# Tuning an antibody against a Romboutsia DUF3343 protein

A proline, its rigid ring set on a strand and surrounded by antibody side chains, marks this site on a DUF3343 domain-containing protein from Romboutsia. The binder is an antibody Fv. Every structure and binding effect described here comes from computation rather than measurement.

Target sequence: MNEMYIVSFNSTHHAIRLDKLLSEASVRATTLPTPREITASCGISIRFLYDDIDKVKNTLIENSVEYKGIYKITRLENGSKKVENID

Starting antibody: VH: EVQLVESGGGLVQPGGSLRLSCAASGFTVSDDLMHWVRQAPGKGLEWVARIYADSDSTNYADSVKGRFTISADTSKNTAYLQMNSLRAEDTAVYYCARADYFSMPYHLDYWGQGTLVTVSS VL: DIQMTQSPSSLSASVGDRVTITCRASQDLYSTLAWYQQKPGKAPKLLIYSASTLQSGVPSRFSGSGSGTDFTLTISSLQPEDFATYYCQQYYRQLFTFGQGTKVEIK

Numbering is sequential along each chain. At the start, CDR-H1 and CDR-H2 gather around that proline, target P33, while CDR-H3 reaches toward target M4, R47 and R75. The light chain meets target D19 and the stretch from S26 to P33. Each design modifies the best design so far and is compared with it.

## Design 1: heavy-chain M to Y at position 104

With tyrosine at this CDR-H3 position, the modelled interface improves. Methionine lay along target R28, A29, T30 and R47. Tyrosine keeps T30 and R47, and heavy-chain Y106 gains a hydrogen bond to R47. A stiff ring may settle against the arginine better than a flexible chain does. This becomes the best design so far.

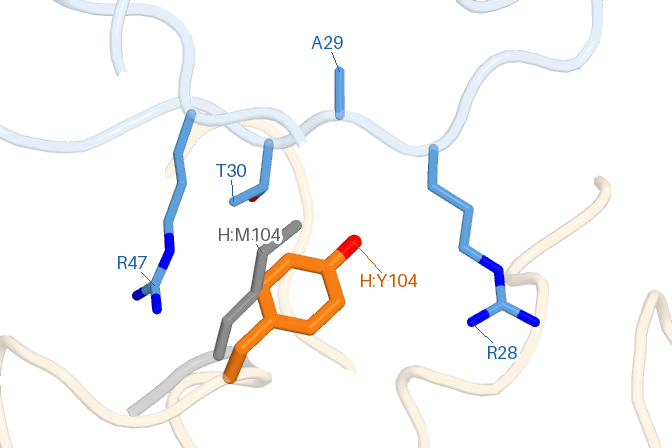
Heavy-chain M to Y at position 104 beside target R28, T30 and R47, with the old side chain gray, the new one orange and target residues blue, as in all close-ups. Dashes in these pictures mark polar contacts in a single prediction; the text goes by what most predictions agree on, which may be fewer bonds.

## Design 2: heavy-chain F to T at position 102

Threonine here in CDR-H3 is predicted to impair binding. Phenylalanine nestles among target N2, E3, M4, I73, T74, R75 and K81, with its backbone hydrogen-bonded to R47. Threonine reaches only M4 and R75, and is probably too small for the pocket. New salt bridges from CDR-H1 do not compensate, and F102 stays.

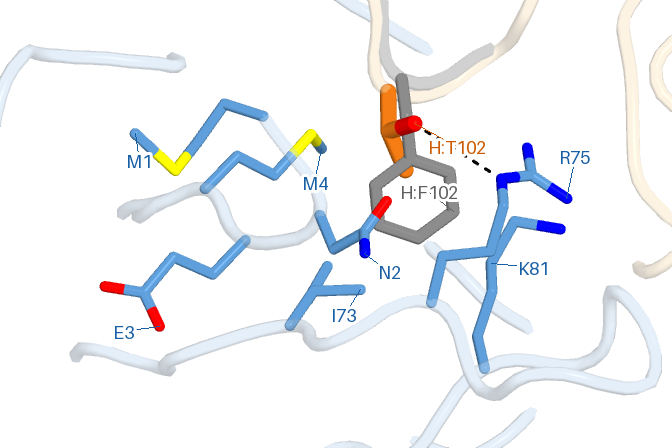
Heavy-chain F to T at position 102, with target M4, I73, R75 and K81.

## Design 3: heavy-chain Y to V at position 101 and F to Y at position 102

These neighboring CDR-H3 changes are expected to reduce affinity sharply. Valine still touches target M4 and L32 but loses tyrosine's hydrogen bond to the P33 backbone. The new Y102 gives up target T74 and K81, and CDR-H2 loses hydrogen bonds too. The pocket may accommodate an added hydroxyl poorly, though either change could be responsible. Neither is kept.

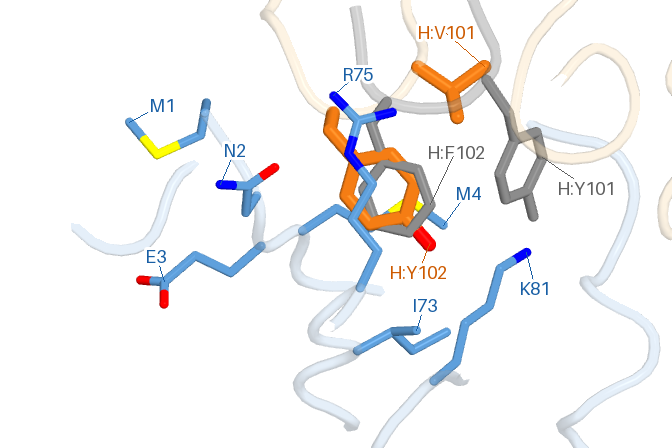
Heavy-chain Y to V at position 101 and F to Y at position 102, near target M4, I73 and R75.

## Design 4: heavy-chain D to E at position 54 and light-chain S to Y at position 31

The modelled interface deteriorates with this pair. In CDR-H2, D54 forms salt bridges with target R36 and K81. The longer glutamate keeps only the K81 bridge, and neighboring heavy-chain S55 loses its hydrogen bond to the target T34 backbone. In CDR-L1, tyrosine rests against target R28, which serine only grazed. Both changes are dropped.

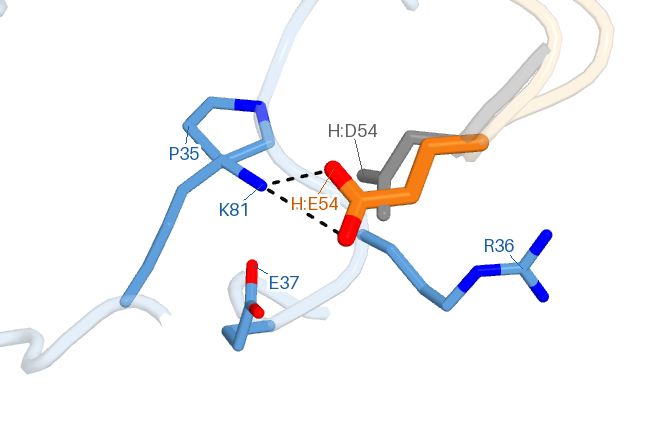
Heavy-chain D to E at position 54, with target R36, E37 and K81.

## Design 5: heavy-chain F to H at position 102

Histidine is expected to reduce affinity. It preserves the backbone hydrogen bond to target R47, but its pocket contacts shrink to M4 and R75. A smaller, more polar ring seems a poor substitute for phenylalanine, which stays.

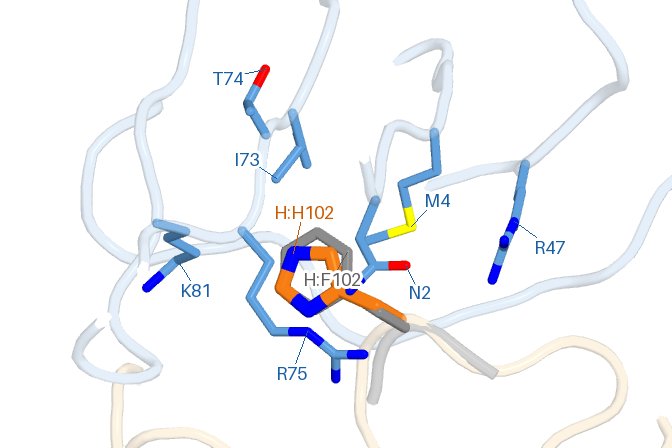
Heavy-chain F to H at position 102, among target M4, R47, I73 and R75.

## Design 6: heavy-chain D to N at position 54 and Y to V at position 104, light-chain R to K at position 93

Together, these changes leave predicted binding about the same. Asparagine gives up the salt bridges but hydrogen-bonds to target E37, whose charge aspartate probably repelled. Valine still contacts target T30 and R47, and lysine in CDR-L3 preserves the salt bridge to target D19. Gains and losses may cancel, and none of the changes is carried forward.

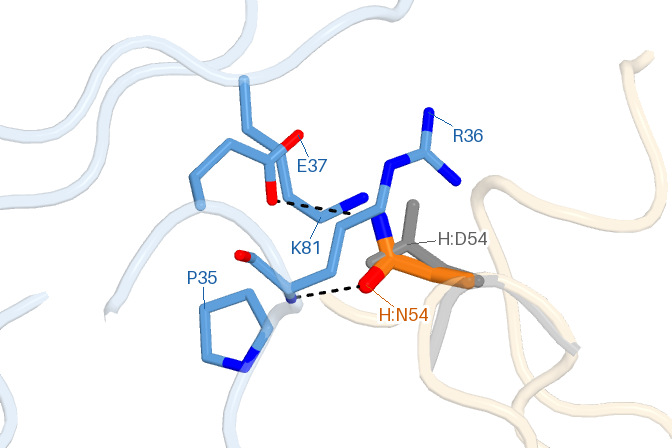
Heavy-chain D to N at position 54, with target R36, E37 and K81.

## Design 7: heavy-chain L to W at position 33 and S to K at position 57, light-chain Y to D at position 30

This combination is predicted to impair binding severely. Tryptophan in CDR-H1 still meets target P33, but lysine in CDR-H2 loses serine's contact with it. Nearby bonds to target T34, R36 and K81 disappear, perhaps through crowding. In CDR-L1, tyrosine covered target S26, V27 and R28, whereas aspartate touches only R28. The blame cannot be divided, and all are discarded.

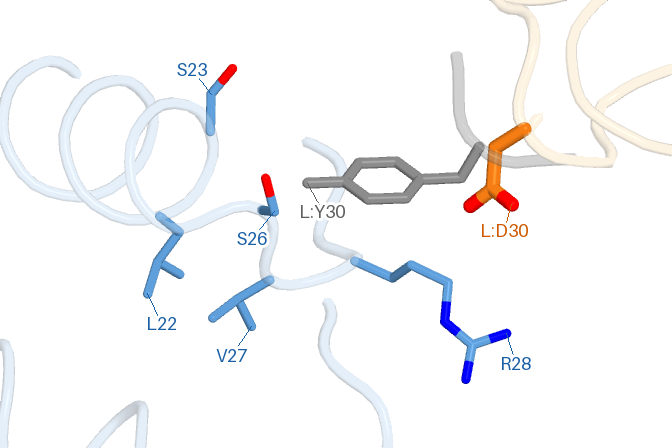
Light-chain Y to D at position 30, beside target S26, V27 and R28.

## Design 8: heavy-chain D to L at position 31 and F to V at position 102, light-chain Y to F at position 30

Here the modelled interface deteriorates. In CDR-H1, L31 gains a backbone hydrogen bond to target R75. Light-chain F30 keeps tyrosine's packing but loses its hydrogen bond to the target V27 backbone. Valine misses target M4, I73 and T74, while heavy-chain Y104 comes away from T30 and R47. An underfilled pocket is a plausible cause, and the set is dropped.

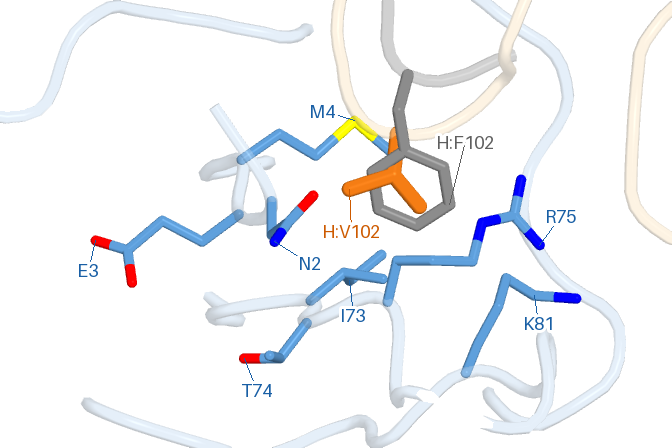
Heavy-chain F to V at position 102, with target M4, I73, T74 and R75.

## Design 9: heavy-chain D to L at position 54 and Y to F at position 106, light-chain Y to F at position 30

These changes are expected to reduce affinity. Leucine leans against target R36 without aspartate's salt bridges or hydrogen bond. Both phenylalanines retain their packing, heavy-chain F106 against target L32, but lose the hydroxyl bonds to target R47 and V27. A nonpolar side chain probably suits the charged R36 loop badly, although that change is not isolated. None is kept.

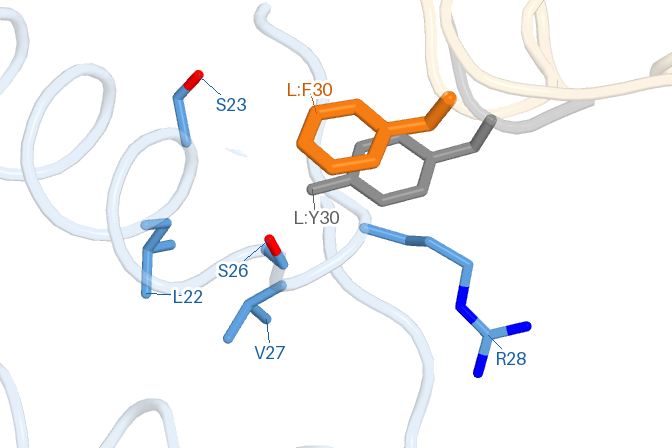
Light-chain Y to F at position 30, near target S26, V27 and R28.

## Design 10: heavy-chain L to V at position 33, F to D at position 102 and Y to Q at position 104

Binding is predicted to be greatly impaired, and the antibody cannot be placed reliably on the target. The original residues contacted target P33, the pocket around M4 and I73, and T30 and R47, respectively. Removing so much nonpolar surface could be costly, but the new contacts are too uncertain to interpret. The changes are discarded.

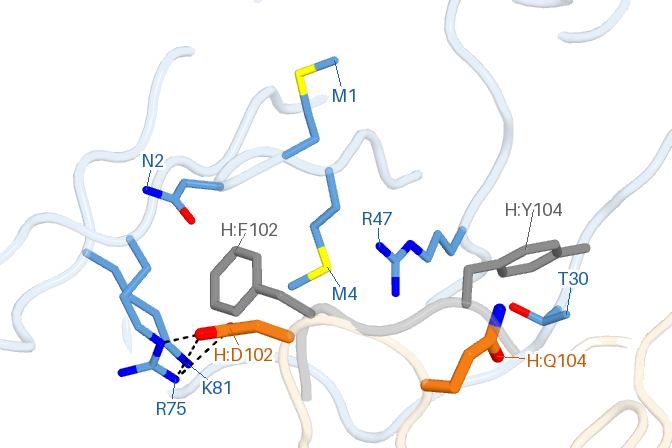
Heavy-chain F to D at position 102 and Y to Q at position 104, with target M4, T30, R47 and R75.

## Design 11: heavy-chain Y to R at position 106

With arginine at this CDR-H3 position, the modelled interface deteriorates markedly. Tyrosine touched target L32 and hydrogen-bonded to R47. Arginine keeps L32 and bonds to the T31 backbone, but brings its positive charge close to that of R47. Repulsion is the likely explanation, and Y106 stays.

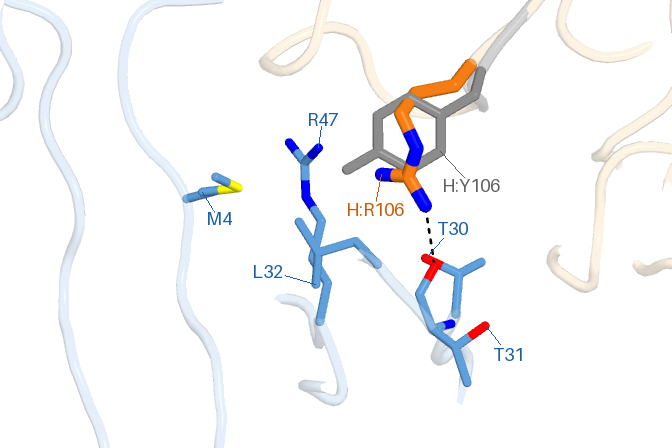
Heavy-chain Y to R at position 106, beside target T31, L32 and R47.

## Design 12: heavy-chain Y to G at position 101

Glycine is predicted to impair binding. Contacts with target M4 and L32 vanish, along with the hydrogen bond to the P33 backbone, and heavy-chain L33 also leaves that proline. A new backbone bond to target R47 apparently cannot replace the side chain, so Y101 is retained.

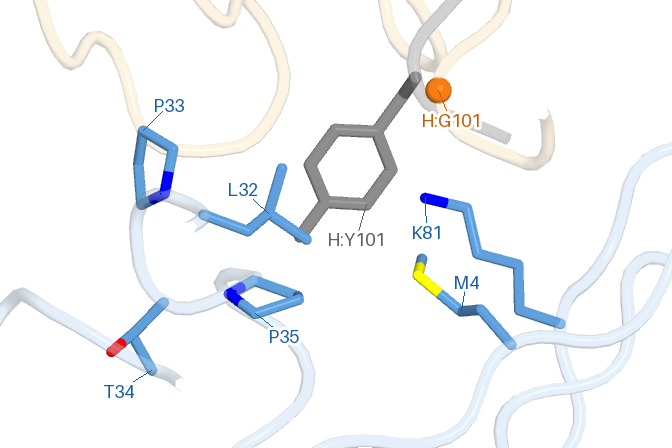
Heavy-chain Y to G at position 101, with target M4, L32 and P33.

## Design 13: heavy-chain F to L at position 102 and light-chain R to K at position 93

This pairing is expected to reduce affinity. Leucine reaches much of the pocket but misses target E3 and M4, and heavy-chain D54 loses its salt bridge to K81. Lysine maintains the bridge to target D19. The result suggests that the pocket needs phenylalanine's shape as well as its nonpolar character. Both changes are dropped.

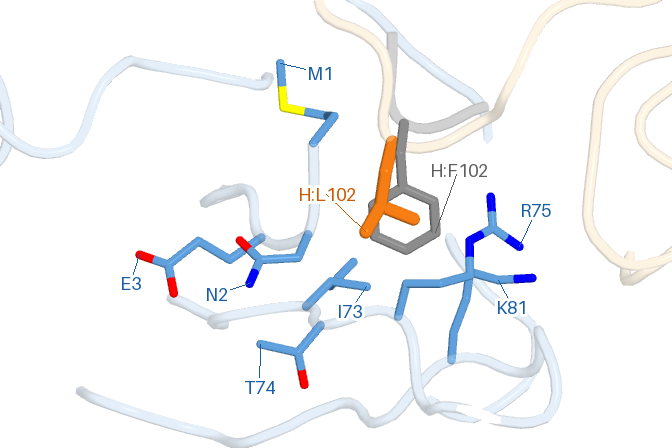
Heavy-chain F to L at position 102, among target E3, I73, R75 and K81.

## Design 14: heavy-chain S to A at position 103, light-chain Y to F at position 30 and Y to S at position 91

The modelled interface improves with these changes. Alanine in CDR-H3 keeps the backbone hydrogen bond to target R47, and F30 still covers target S26 through R28. In CDR-L3, serine loses tyrosine's bond to the target T31 backbone and only brushes T30. Meanwhile, light-chain Y92 gains a backbone bond to T30, and heavy-chain Y104 reaches target L49.

The loops may be seating better, despite heavy-chain Y106 losing its bond to R47. No single change can take the credit, particularly as F30 also appears in designs 8 and 9. All are carried into the new best design so far.

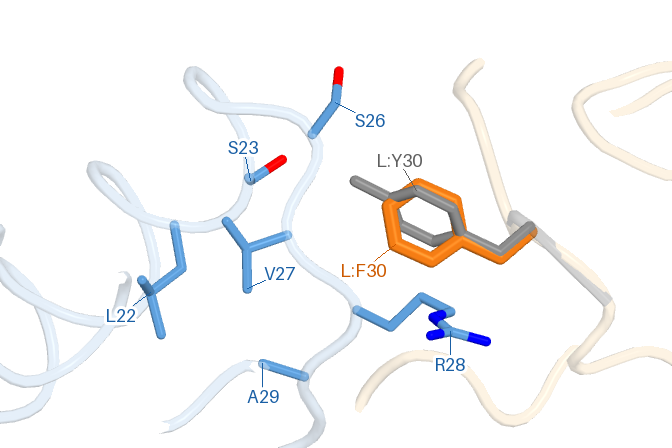
Light-chain Y to F at position 30, alongside target S26, V27 and R28.

## Design 15: heavy-chain Y to H at position 104 and light-chain R to Y at position 93

These changes are predicted to impair binding. Y104 now spans target M1, T30, R47 and L49, whereas histidine makes no lasting contact. Light-chain Y93 touches target I16, D19 and T31, but trades the D19 salt bridge for a hydrogen bond. Either loss could matter, and neither change is kept.

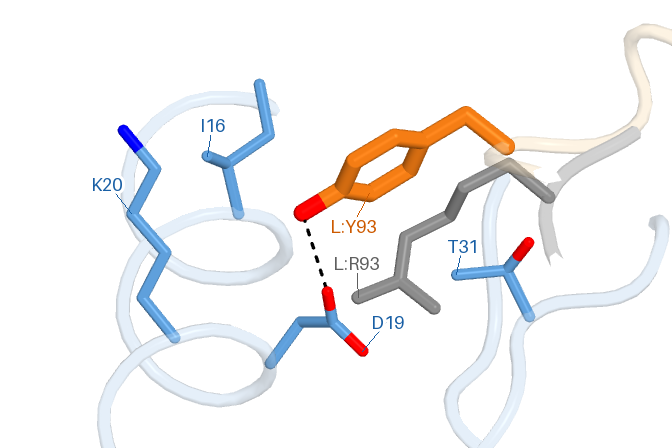
Light-chain R to Y at position 93 near target I16, D19 and T31, with the old binder laid onto the new pose.

## Design 16: heavy-chain T to N at position 28 and light-chain T to D at position 32

This pair is expected to enhance affinity. Neither threonine had a stable target contact, nor does the new asparagine in CDR-H1. Aspartate in CDR-L1, however, forms a salt bridge with target R28, which heavy-chain Y104 now also touches. The charge pairing is the likelier contributor, though it is not tested alone. Both changes join the best design so far.

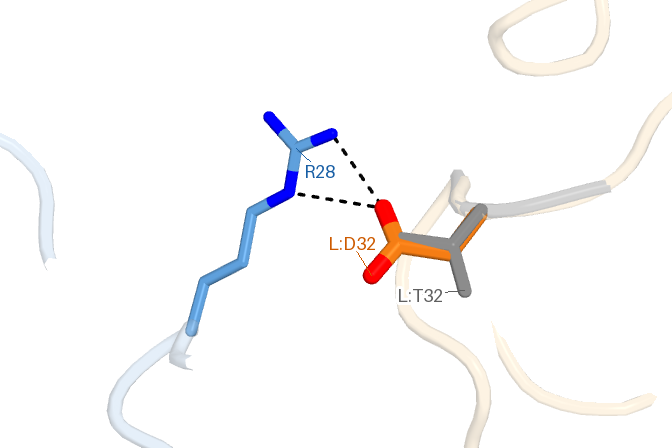
Light-chain T to D at position 32, with target R28.

## Design 17: light-chain S to A at position 50 and Y to H at position 92

The modelled interface is essentially unchanged in quality. Alanine in CDR-L2 gives up only a glancing contact with target R28. Histidine in CDR-L3 keeps the hydrogen bond to target T30, which is made by the backbone and so may depend little on the side chain. Neither change is adopted.

## The resulting antibody

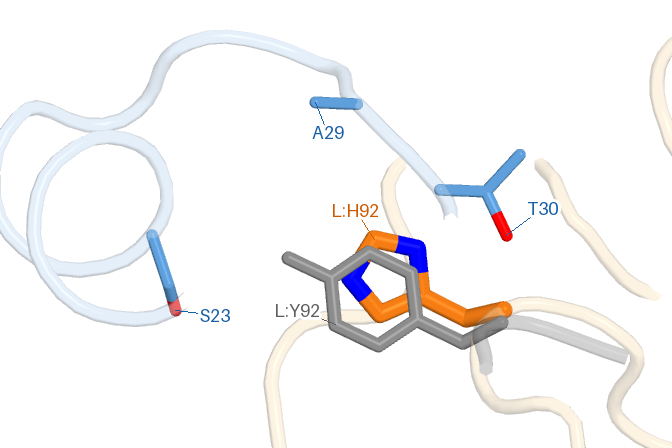
Light-chain Y to H at position 92, near target S23, A29 and T30.

Design 16 is the best overall, with a confidently modelled interface and predicted binding far better than at the start. It carries heavy-chain N28, A103 and Y104, and light-chain F30, D32 and S91.

Final antibody: VH: EVQLVESGGGLVQPGGSLRLSCAASGFNVSDDLMHWVRQAPGKGLEWVARIYADSDSTNYADSVKGRFTISADTSKNTAYLQMNSLRAEDTAVYYCARADYFAYPYHLDYWGQGTLVTVSS VL: DIQMTQSPSSLSASVGDRVTITCRASQDLFSDLAWYQQKPGKAPKLLIYSASTLQSGVPSRFSGSGSGTDFTLTISSLQPEDFATYYCQQSYRQLFTFGQGTKVEIK

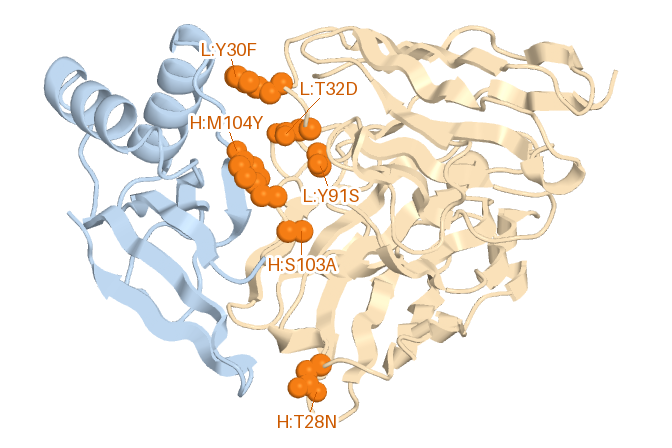
The final complex, with the target pale blue, the binder pale orange and side chains that differ from the start shown as orange spheres.

## What this target wants from a binder

The predictions favor an aromatic CDR-H3. Heavy-chain F102 fills the pocket around target M4, I73 and R75, and every design replacing it fares worse. Y101 covers target M4 and L32 while bonding to the P33 backbone. At heavy-chain 104, tyrosine beats methionine against target T30 and R47, although valine is tolerated in one combination.

Around this core, the models favor compact residues at heavy-chain 33 and 57 beside target P33, and a short polar side chain at heavy-chain 54 beside R36. In the light chain, they favor a ring at 30 and an acid at 32 near target R28, with a positive charge at 93 for target D19. These preferences are less certain because they come from combined changes.

The predictions argue against smaller or more polar residues at heavy-chain 102, removing the side chain at 101, and placing a positive charge at 106 next to target R47.